The surface covered by this nanobody combined the acidic face of a helix, a short loop leading into a β-strand, and a neighboring patch of aromatic and aliphatic side chains. It belonged to a NusG-like N-terminal domain-containing protein from Gammaproteobacteria.

Target sequence: MSQQRQTTAQGTSVKGTEEFSELNPSVPFTWYLLQCKARQQGRAEEHLENQGFAIYSPQHKVKRVRRGRYETCIESLFPGYLFIQLTDDSNWRALHGTRGVSRLVSFNGRPHPVSDALIAALKSRFIAQTEPEALYRPGQRVMITDGCFRDLEAIVKAVTPDERIIVLLNIMHSQQALAMSPTQLARTG

Starting nanobody: EVQLVESGGGLVQAGGSLRLFCAASGFTLKYFTNAWLRQAPGKRREWVATISRRGKTFYADSVKDRFTISRDNAKNTVSLQMNSLKPEDTAIYFCARSPVSGAARNLGNFDYWGQGTQVTVSS

Folding the sequences together gives this model.
């Protein structure tokens, strides 16, 4: 059974200065989940864009050390996965052959649709995030990369409000607590 | 707070050119898709052009080869160069942001909008 549905929706943008309410003349689409090949999410995004697809990679705000600076970055929330809008007229076969794409997530041989409500919730999560995720968490093992304790392992005890990392270091059978900059630490592994 | 502020609109004769600008604050443009849409008197808002996070551009058929969307990440601005303007290009032009990448042209793809800037093309 095939049905074209004209949906009427009032779209409201959340912003500090303006909102619009409007009828949304829909081209019917459904969201689906793509699994990307290992470490090829960027490649998949590029090739899918070149083919004219609309894709969504949910993001989150995280703290990272980049070029010696401790800064807020925006990164993929689900590395290795993308959401894609498809219609009955989409070139579904081309998806399988797209560089960087592993597969369209399916159950029982059928692509599994993703609800609009889930997509909306993911978009709202990013907007509502006021604080980035910390780079280090209590209990995490780290390596000291600078100073007189360089190359020693430590355990993160706390992250202070001024973004110093309190680490616990075992040296000479004694546990020491040190306050360090995130730029003086690295993850072990 | 997220804001998008359009500028550069005005009155121009048919065949002329205008360049619109959209200044973003409260977010970094390079992490989002940005688009221009327009609404003519008595008509529905329609999509005009999109620039994806990766810089890929998409255009409505009615403006292809006349309009160019571009982004300046250093200034955190998006612009729309409009050439060979026609009276039917008369509209309020809105800048919009989307977390959806690629061919984001459905109105539901956009989460923030500017106030709009009026473009009037006289005969």
């Amino acid at each position: 059974m095939s049905q074209q549905r004209q949906t009427t929706a009032q779209g409201t943008s959340v912003k500090g200065t303006e909102e619009f309410s409007e009828l949304n003349p829909s081209v019917p689409f459904t969201w689906y989940l793509l699994q990307c090949k290992a470490r090829q999410q960027g490649r998949a995004e590029e090739h899918l864009e070149n083919q004219g697809f609309a894709i969504y990679s949910p993001q989150h705000k995280v703290k990272r050390v980049r070029r010696g600076r401790y800064e807020t970055c925006i990164e993929s929330l689900f590395p290795g996965y993308l959401f894609i809008q498809l219609t009955d007229d989409s070139n579904w076969r081309a998806l399988h052959g797209t560089r960087g794409v592993s597969r369209l997530v399916s159950f029982n041989g059928r692509p599994h649709p993703v609800s609009d409500a889930l997509i909306a919730a993911l978009k709202s999560r990013f907007i509502a995030q006021t604080e980035p995720e910390a780079l280090y968490r209590p209990g995490q093992r780290v390596m000291i990369t600078d100073g007189c304790f360089r190359d020693l392992e430590a355990i993160v005890k706390a992250v202070t409000p001024d973004e110093r990392i309190i680490v616990l270091l075992n040296i000479m059978h004694s546990q020491q607590a040190l306050a360090m900059s995130p730029t003086q630490l690295a993850r072990t592994g | 707070e997220v804001q998008l502020v359009e500028s550069g609109g005005g009155l121009v004769q048919a065949g002329g050119s205008l360049r619109l600008f959209c200044a973003a604050s409260g977010f970094t443009l390079k992490y989002f898709t940005n688009a221009w849409l327009r609404q003519a008197p008595g008509k529905r808002r329609e999509w005009v052009a999109t620039i994806s996070r990766r810089g890929k551009t998409f255009y409505a058929d009615s403006v292809k080869d006349r309009f160019t969307i571009s982004r300046d990440n250093a200034k955190n601005t998006v612009s729309l160069q409009m050439n060979s303007l026609k009276p039917e290009d008369t509209a309020i032009y809105f800048c919009a942001r989307s977390p959806v990448s690629g061919a984001a042209r459905n109105l539901g793809n956009f989460d923030y909008w500017g106030q709009g800037t009026q473009v009037t093309v006289s005969s």

All structures were predicted, and effects on binding were computed from their interfaces rather than measured. Residues were numbered sequentially along each chain, without an antibody numbering scheme.

In the starting model, the binder's CDR2 faced Glu45 and Glu49 on the target helix, while CDR3 ran along target residues Gly52 to Tyr56. Each variant was made from the current lead, meaning the best design up to that point, which at first was the starting nanobody.

Y31F, in CDR1, left predicted affinity about where it was. Tyr31 had rested against the target's Ile74, whereas phenylalanine, the same ring without the hydroxyl, found no consistent partner. The Ile74 contact therefore seemed to be worth little, and the starting design remained the current lead.

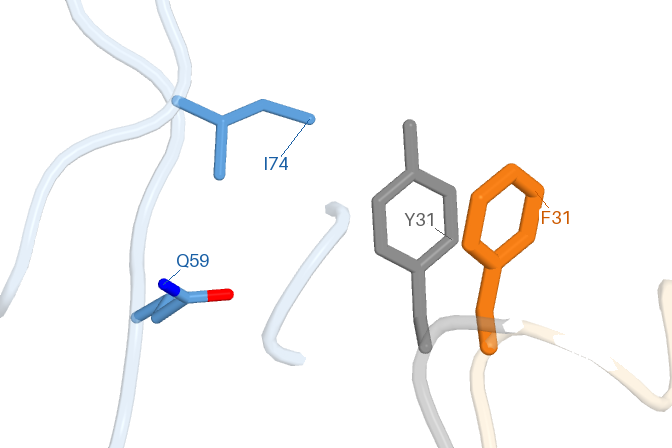
Y31F is shown near target Gln59 and Ile74, with the old side chain in gray, the new one in orange and target residues in blue. Only one of the repeated predictions is pictured each time, with dashes for its possible hydrogen bonds; the description keeps to bonds found in a majority of the models.

S101L and A103N, made together in CDR3, brought a predicted gain. Leu101 gave up serine's hydrogen bond to target Glu49 but laid its nonpolar side chain against Ile55, keeping the main-chain hydrogen bond to that residue. Asn103 preserved alanine's contact with target Gly52 and its main-chain pairing with Phe53, and added a hydrogen bond to the Gly52 backbone. The binder also shifted, bringing its Tyr31 from target Ile74 to Pro132 and its Arg54 into a salt bridge with Glu49. Both new side chains plausibly reinforced the existing backbone pairing, though this variant could not divide the credit. It became the current lead.

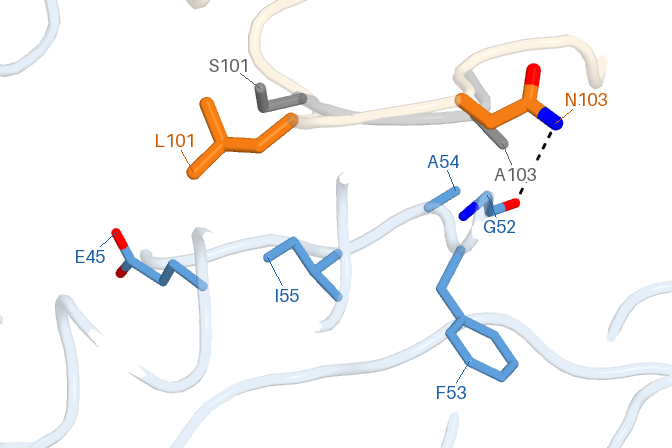
S101L and A103N are shown with target Glu45 and Gly52 to Ile55, with the old binder superimposed on the new pose.

With A104G, at the next position in CDR3, predicted affinity fell. Ala104 had only grazed target Ala54, and glycine made no lasting contact as the binder settled into a different pose. So faint a contact hardly explained the loss, and the extra backbone freedom of glycine may have mattered more. Alanine was kept.

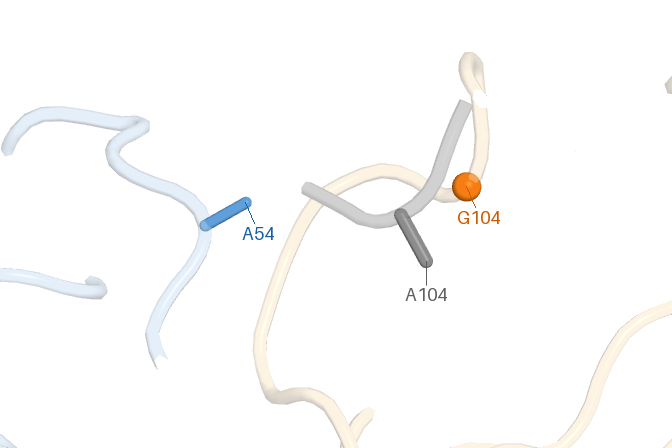
A104G is shown beside target Ala54.

The CDR3 pair V100I and L107N produced no clear change in predicted affinity. Ile100 retained valine's contacts with target Trp31 and Ala54 and also reached Tyr56, while binder position 107 traded target Phe20 for Ser21. The pose moved, and the binder's Asn103 lost its hydrogen bond to the Gly52 backbone. The substitutions might each have been neutral or might have offset one another, and neither was carried forward.

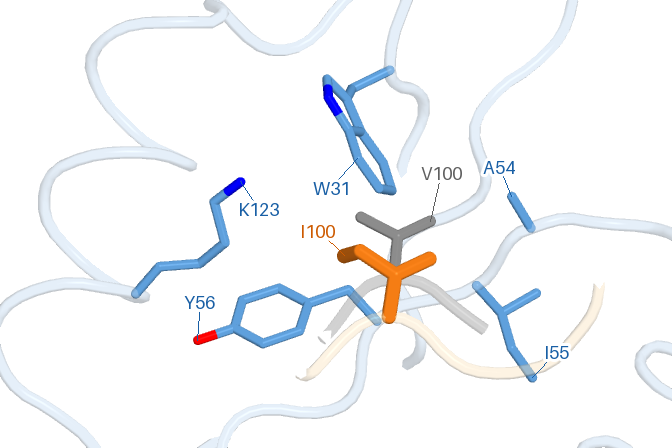
V100I is shown among target Trp31, Ala54, Ile55, Tyr56 and Lys123.

Combining Y31F in CDR1 with G102E in CDR3 caused a large predicted loss. In the current lead, Tyr31 lay against target Glu131 and Pro132 and hydrogen-bonded to Glu163, while Gly102 brushed Glu49 and Phe53. The variant could not be placed reliably on the target, so there were no new contacts to interpret. A glutamate might have crowded the interface or been repelled by Glu49. However, Tyr31 had changed partners since Y31F was tried alone, so removing its hydroxyl could no longer be assumed harmless. Both substitutions were dropped.

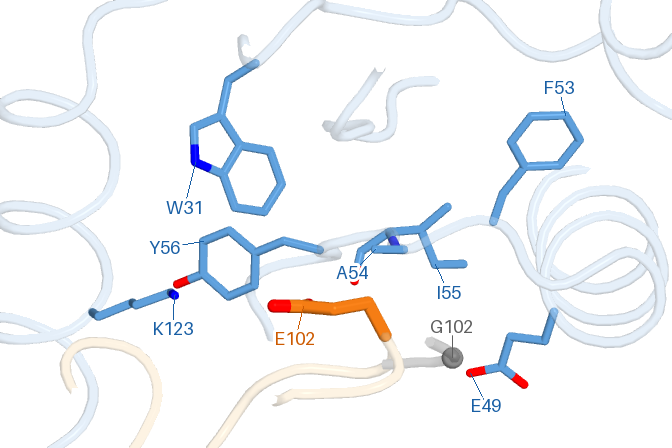
G102E is shown with target Trp31, Glu49, Phe53 to Tyr56 and Lys123.

Predicted affinity fell sharply with F58T in CDR2. The Phe58 ring had covered target Gly52, whose lack of a side chain left room for a flat group to approach the backbone. The shorter, more polar threonine held no stable contact. The binder moved as well, and its Ser52 lost a hydrogen bond to target Glu49. The ring probably helped to set the position of the whole binder, and it stayed in the current lead.

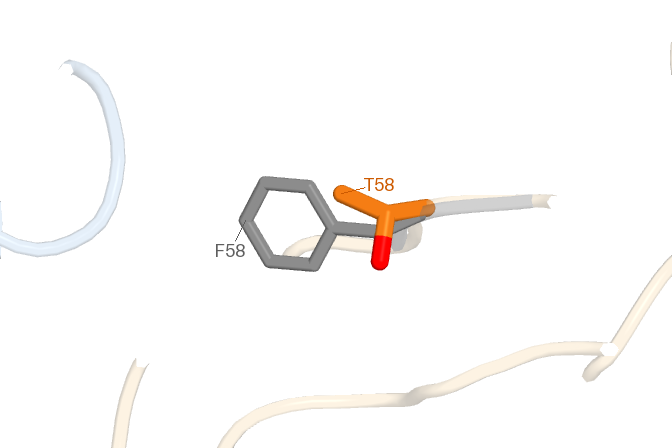
F58T is shown with the old binder superimposed on the new pose and no target residue near enough to be drawn.

N103Y, in CDR3, led to a large predicted loss. Tyrosine still touched target Gly52, but the hydrogen bond to that residue's backbone and the main-chain pairing with Phe53 both disappeared as the pose changed. A likely reading was that the bulky ring kept the two backbones from lining up. Asn103 was retained.

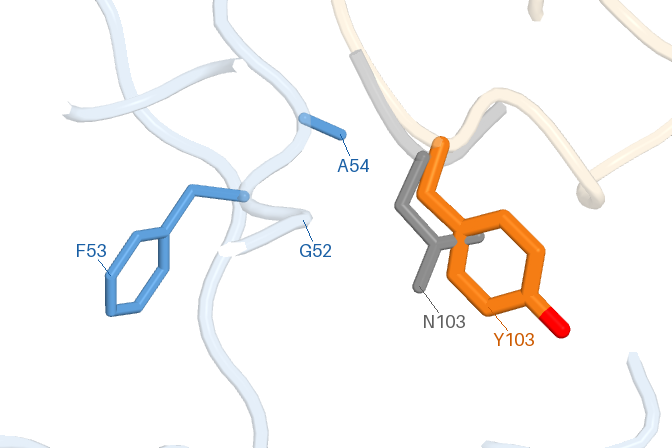
N103Y is shown next to target Gly52, Phe53 and Ala54.

When V100A was introduced in CDR3, predicted affinity dropped steeply. Val100 had sat against target Trp31 and Ala54, and with alanine there the prediction gave no trustworthy binding arrangement. A lone methyl group was presumably too small to cover this hydrophobic patch, which suggested that position 100 served as an anchor. The variant was set aside.

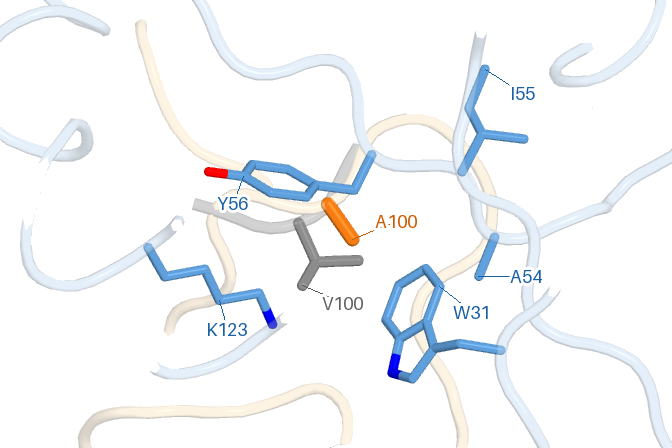
V100A is shown with target Trp31, Ala54, Ile55, Tyr56 and Lys123.

G102K, also in CDR3, gave a large predicted loss. Glycine had lightly touched target Glu49 and Phe53, and the lysine variant had no dependable pose. Since variants carrying either charge here had now fared badly, repulsion by Glu49 could not account for both. More probably the loop had no room for a long side chain, or needed a backbone shape that glycine adopts easily. Gly102 stayed.

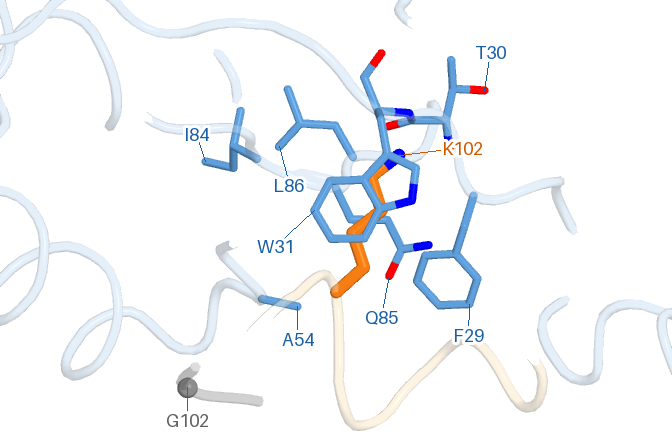
G102K is shown with the variant superimposed on the earlier design's pose, near target residues including Phe29, Trp31, Ala54 and Gln85.

Predicted affinity rose with N109D, farther along CDR3. Asparagine and aspartate both hydrogen-bonded to target Gln85, so the direct contact did not explain the difference. The new negative charge may have strengthened that bond or suited the nearby Lys123 of the target, although no salt bridge to it was seen. The pose also adjusted, and the binder's Arg54 gained a hydrogen bond to the backbone of target Gly42. Asp109 joined Leu101 and Asn103 in the current lead.

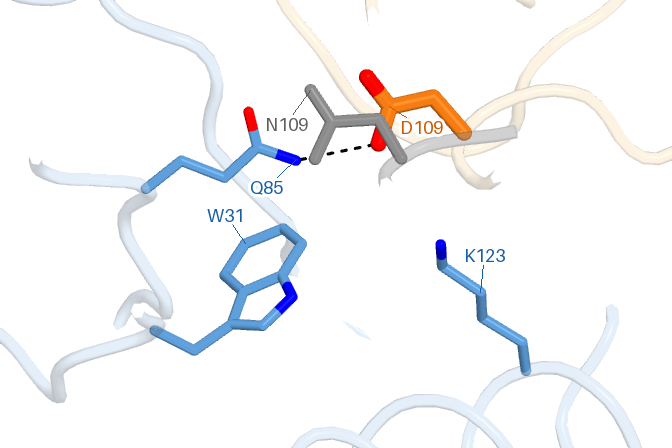
N109D is shown with target Trp31, Gln85 and Lys123.

V100L, in CDR3, yielded a predicted gain. Where valine had met target Trp31 and Ala54, leucine met Trp31, Ile55 and Tyr56. Elsewhere, the binder's Phe32 picked up target Thr130, its Phe58 reached Glu49, and its Pro99 reached Ile127. Together with the alanine result, this suggested that the patch rewarded fuller hydrophobic coverage. Isoleucine, equal in size but branched closer to the backbone, had brought no gain, so shape may also have counted, though the accompanying L107N clouded that comparison. The Leu100 variant became the current lead.

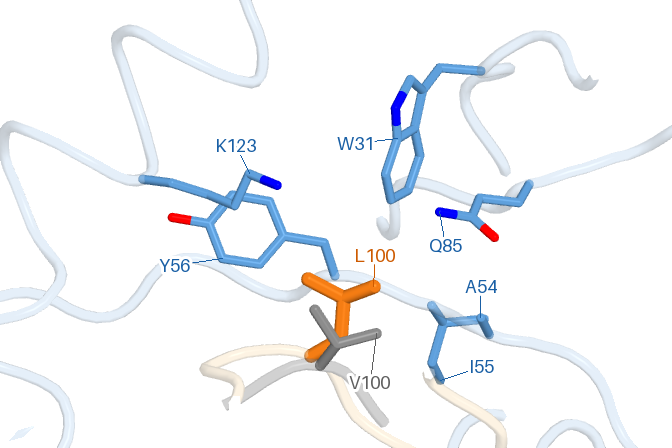
V100L is shown among target Trp31, Ala54 to Tyr56, Gln85 and Lys123.

The neighboring CDR3 substitutions N103L and A104V lowered predicted affinity. Leu103 kept the contact with target Gly52 and the main-chain bond to Phe53, but lost the hydrogen bond to the Gly52 backbone. Val104 did not maintain even alanine's light touch on target Ala54. The binder shifted, and its Thr28 in CDR1 lost its hydrogen bonds to target Glu131. Either substitution could have been responsible, and the pair was not kept.

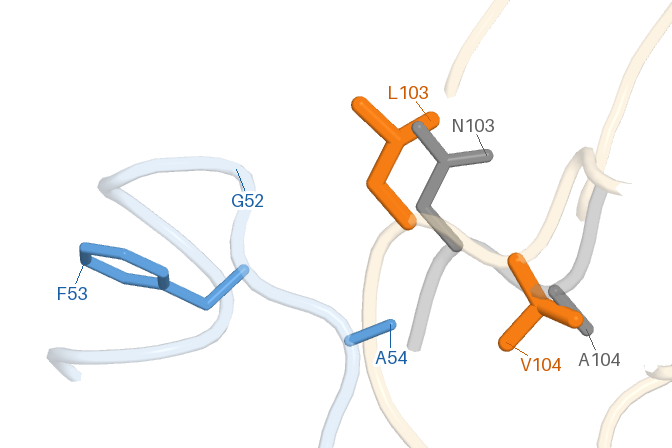
N103L and A104V are shown beside target Gly52, Phe53 and Ala54.

N103L on its own also produced a predicted loss. Again the main-chain pairing with target Phe53 survived while the hydrogen bond to the Gly52 backbone vanished, this time without a shift in pose. Leucine resembles asparagine in size but has no polar side-chain atoms, so the result pointed to the amide as the useful feature. It also showed that A104V was not needed for a loss, leaving the effect of that substitution unresolved. Asn103 remained.

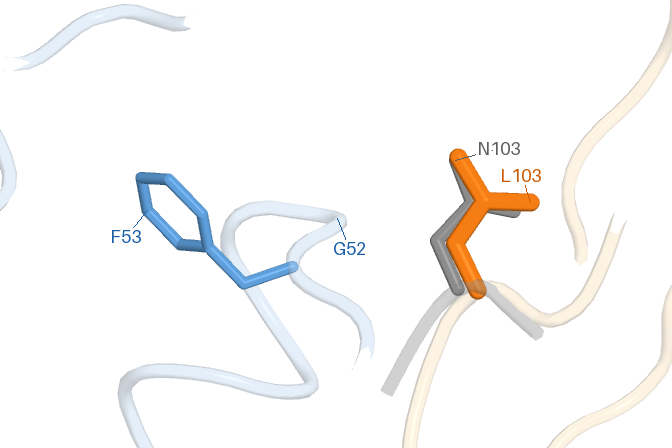
N103L is shown against target Gly52 and Phe53.

Predicted affinity held steady with S52G in CDR2. The binder's Ser52 had touched and hydrogen-bonded to target Glu49, whereas glycine scarcely reached it. In the adjusted pose, the binder's Pro99 gained a contact with target Tyr56. That may have compensated, or the hydrogen bond may have offered little over the ones glutamate can make with water. The current lead was unchanged.

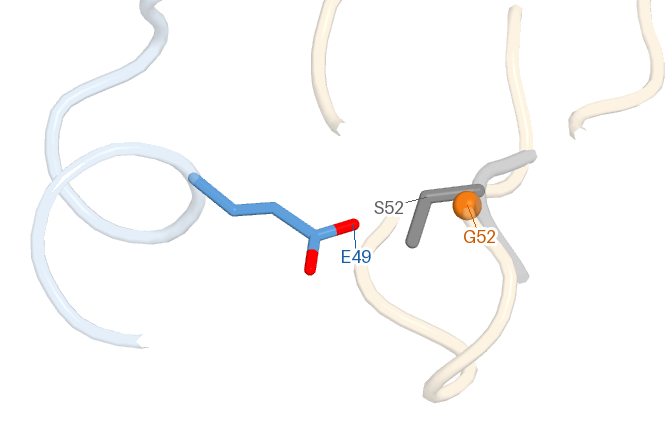
The binder's S52G is shown near target Glu49.

R54G, in the same loop, made no appreciable difference to predicted affinity. Arg54 had formed salt bridges with target Glu45 and Glu49 and leaned on Glu46, and glycine kept only a marginal contact with Glu49. Meanwhile, the binder's Pro99 reached target Tyr56 and its Leu101 reached Glu49. Surface salt bridges often contribute less than their appearance suggests, because the charges must shed water and a flexible side chain must become ordered, and that may have applied here. With no gain from the change, arginine was kept.

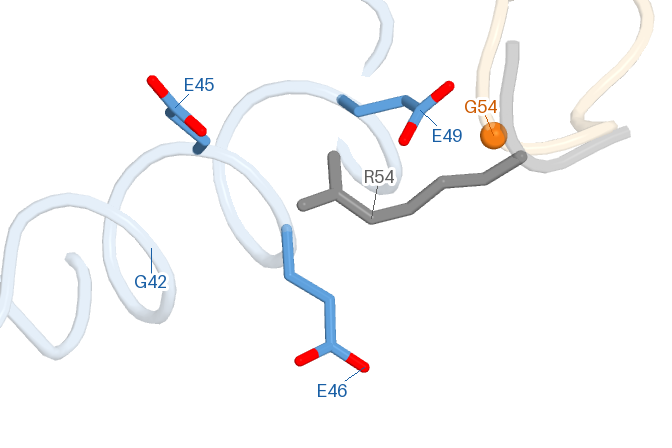
R54G is shown along the target helix bearing Gly42, Glu45, Glu46 and Glu49.

L101S restored the starting residue at this CDR3 position, and predicted affinity fell. Serine preserved both the main-chain hydrogen bond and a contact with target Ile55, but it lost leucine's reach to Glu45, and the pose moved. Leucine apparently helped by spanning the space between the target's strand and helix. This variant supported a contribution from Leu101 itself, which had first arrived together with Asn103, and leucine stayed.

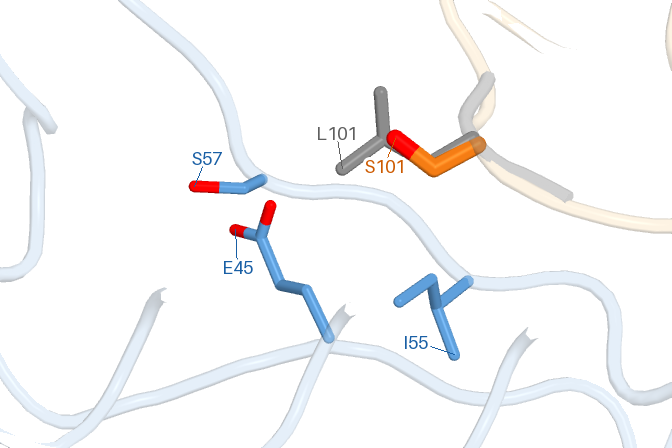
L101S is shown with target Glu45, Ile55 and Ser57.

A large predicted loss followed S52R in CDR2. Serine had fitted against target Glu49 and hydrogen-bonded to it, while the arginine variant could not be positioned with any confidence. Although its charge complemented the glutamate, arginine was probably too large for the space, an inference consistent with the tolerance of glycine here. Ser52 was retained.

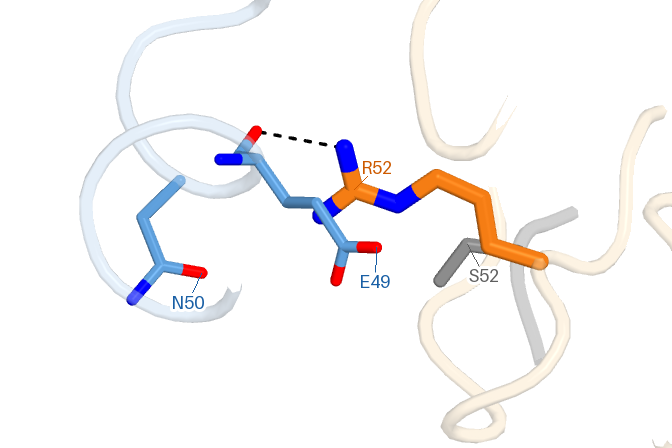
S52R is shown near target Glu49 and Asn50.

The best design overall was the one reached with V100L, which carried V100L, S101L, A103N and N109D, all in CDR3. Its predicted affinity was far above that of the starting nanobody, and its interface was modelled with confidence.

Final nanobody: EVQLVESGGGLVQAGGSLRLFCAASGFTLKYFTNAWLRQAPGKRREWVATISRRGKTFYADSVKDRFTISRDNAKNTVSLQMNSLKPEDTAIYFCARSPLLGNARNLGDFDYWGQGTQVTVSS

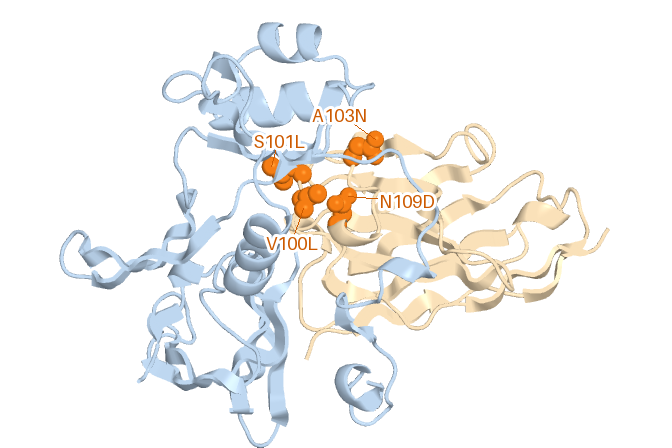
The whole final complex is shown with the target in pale blue, the binder in pale orange and the side chains that differ from the start as orange spheres.

Taken together, the predictions favored a binder whose CDR3 paired its backbone with target Phe53 and Ile55 and supported that pairing with well-fitted side chains. These were a leucine at position 100 against target Trp31, Ile55 and Tyr56, a leucine at 101 between Ile55 and Glu45, and an asparagine at 103 hydrogen-bonded to the Gly52 backbone. Around this core, they favored aspartate at binder position 109 facing target Gln85, and the phenylalanine ring at 58 over target Gly52 and Glu49. The polar contacts from the binder's Ser52 and Arg54 to the acidic helix appeared dispensable, at least when either side chain was removed alone.

The models also favored keeping the binder small at certain positions, with glycine at 102, alanine at 104, and serine or glycine at 52. The changes they argued against were shrinking the hydrophobic side chains at 58, 100 or 101, replacing the amide at 103 with leucine or tyrosine, trimming 104 to glycine, and placing a long charged side chain at 52 or 102, even where its charge seemed to suit the target.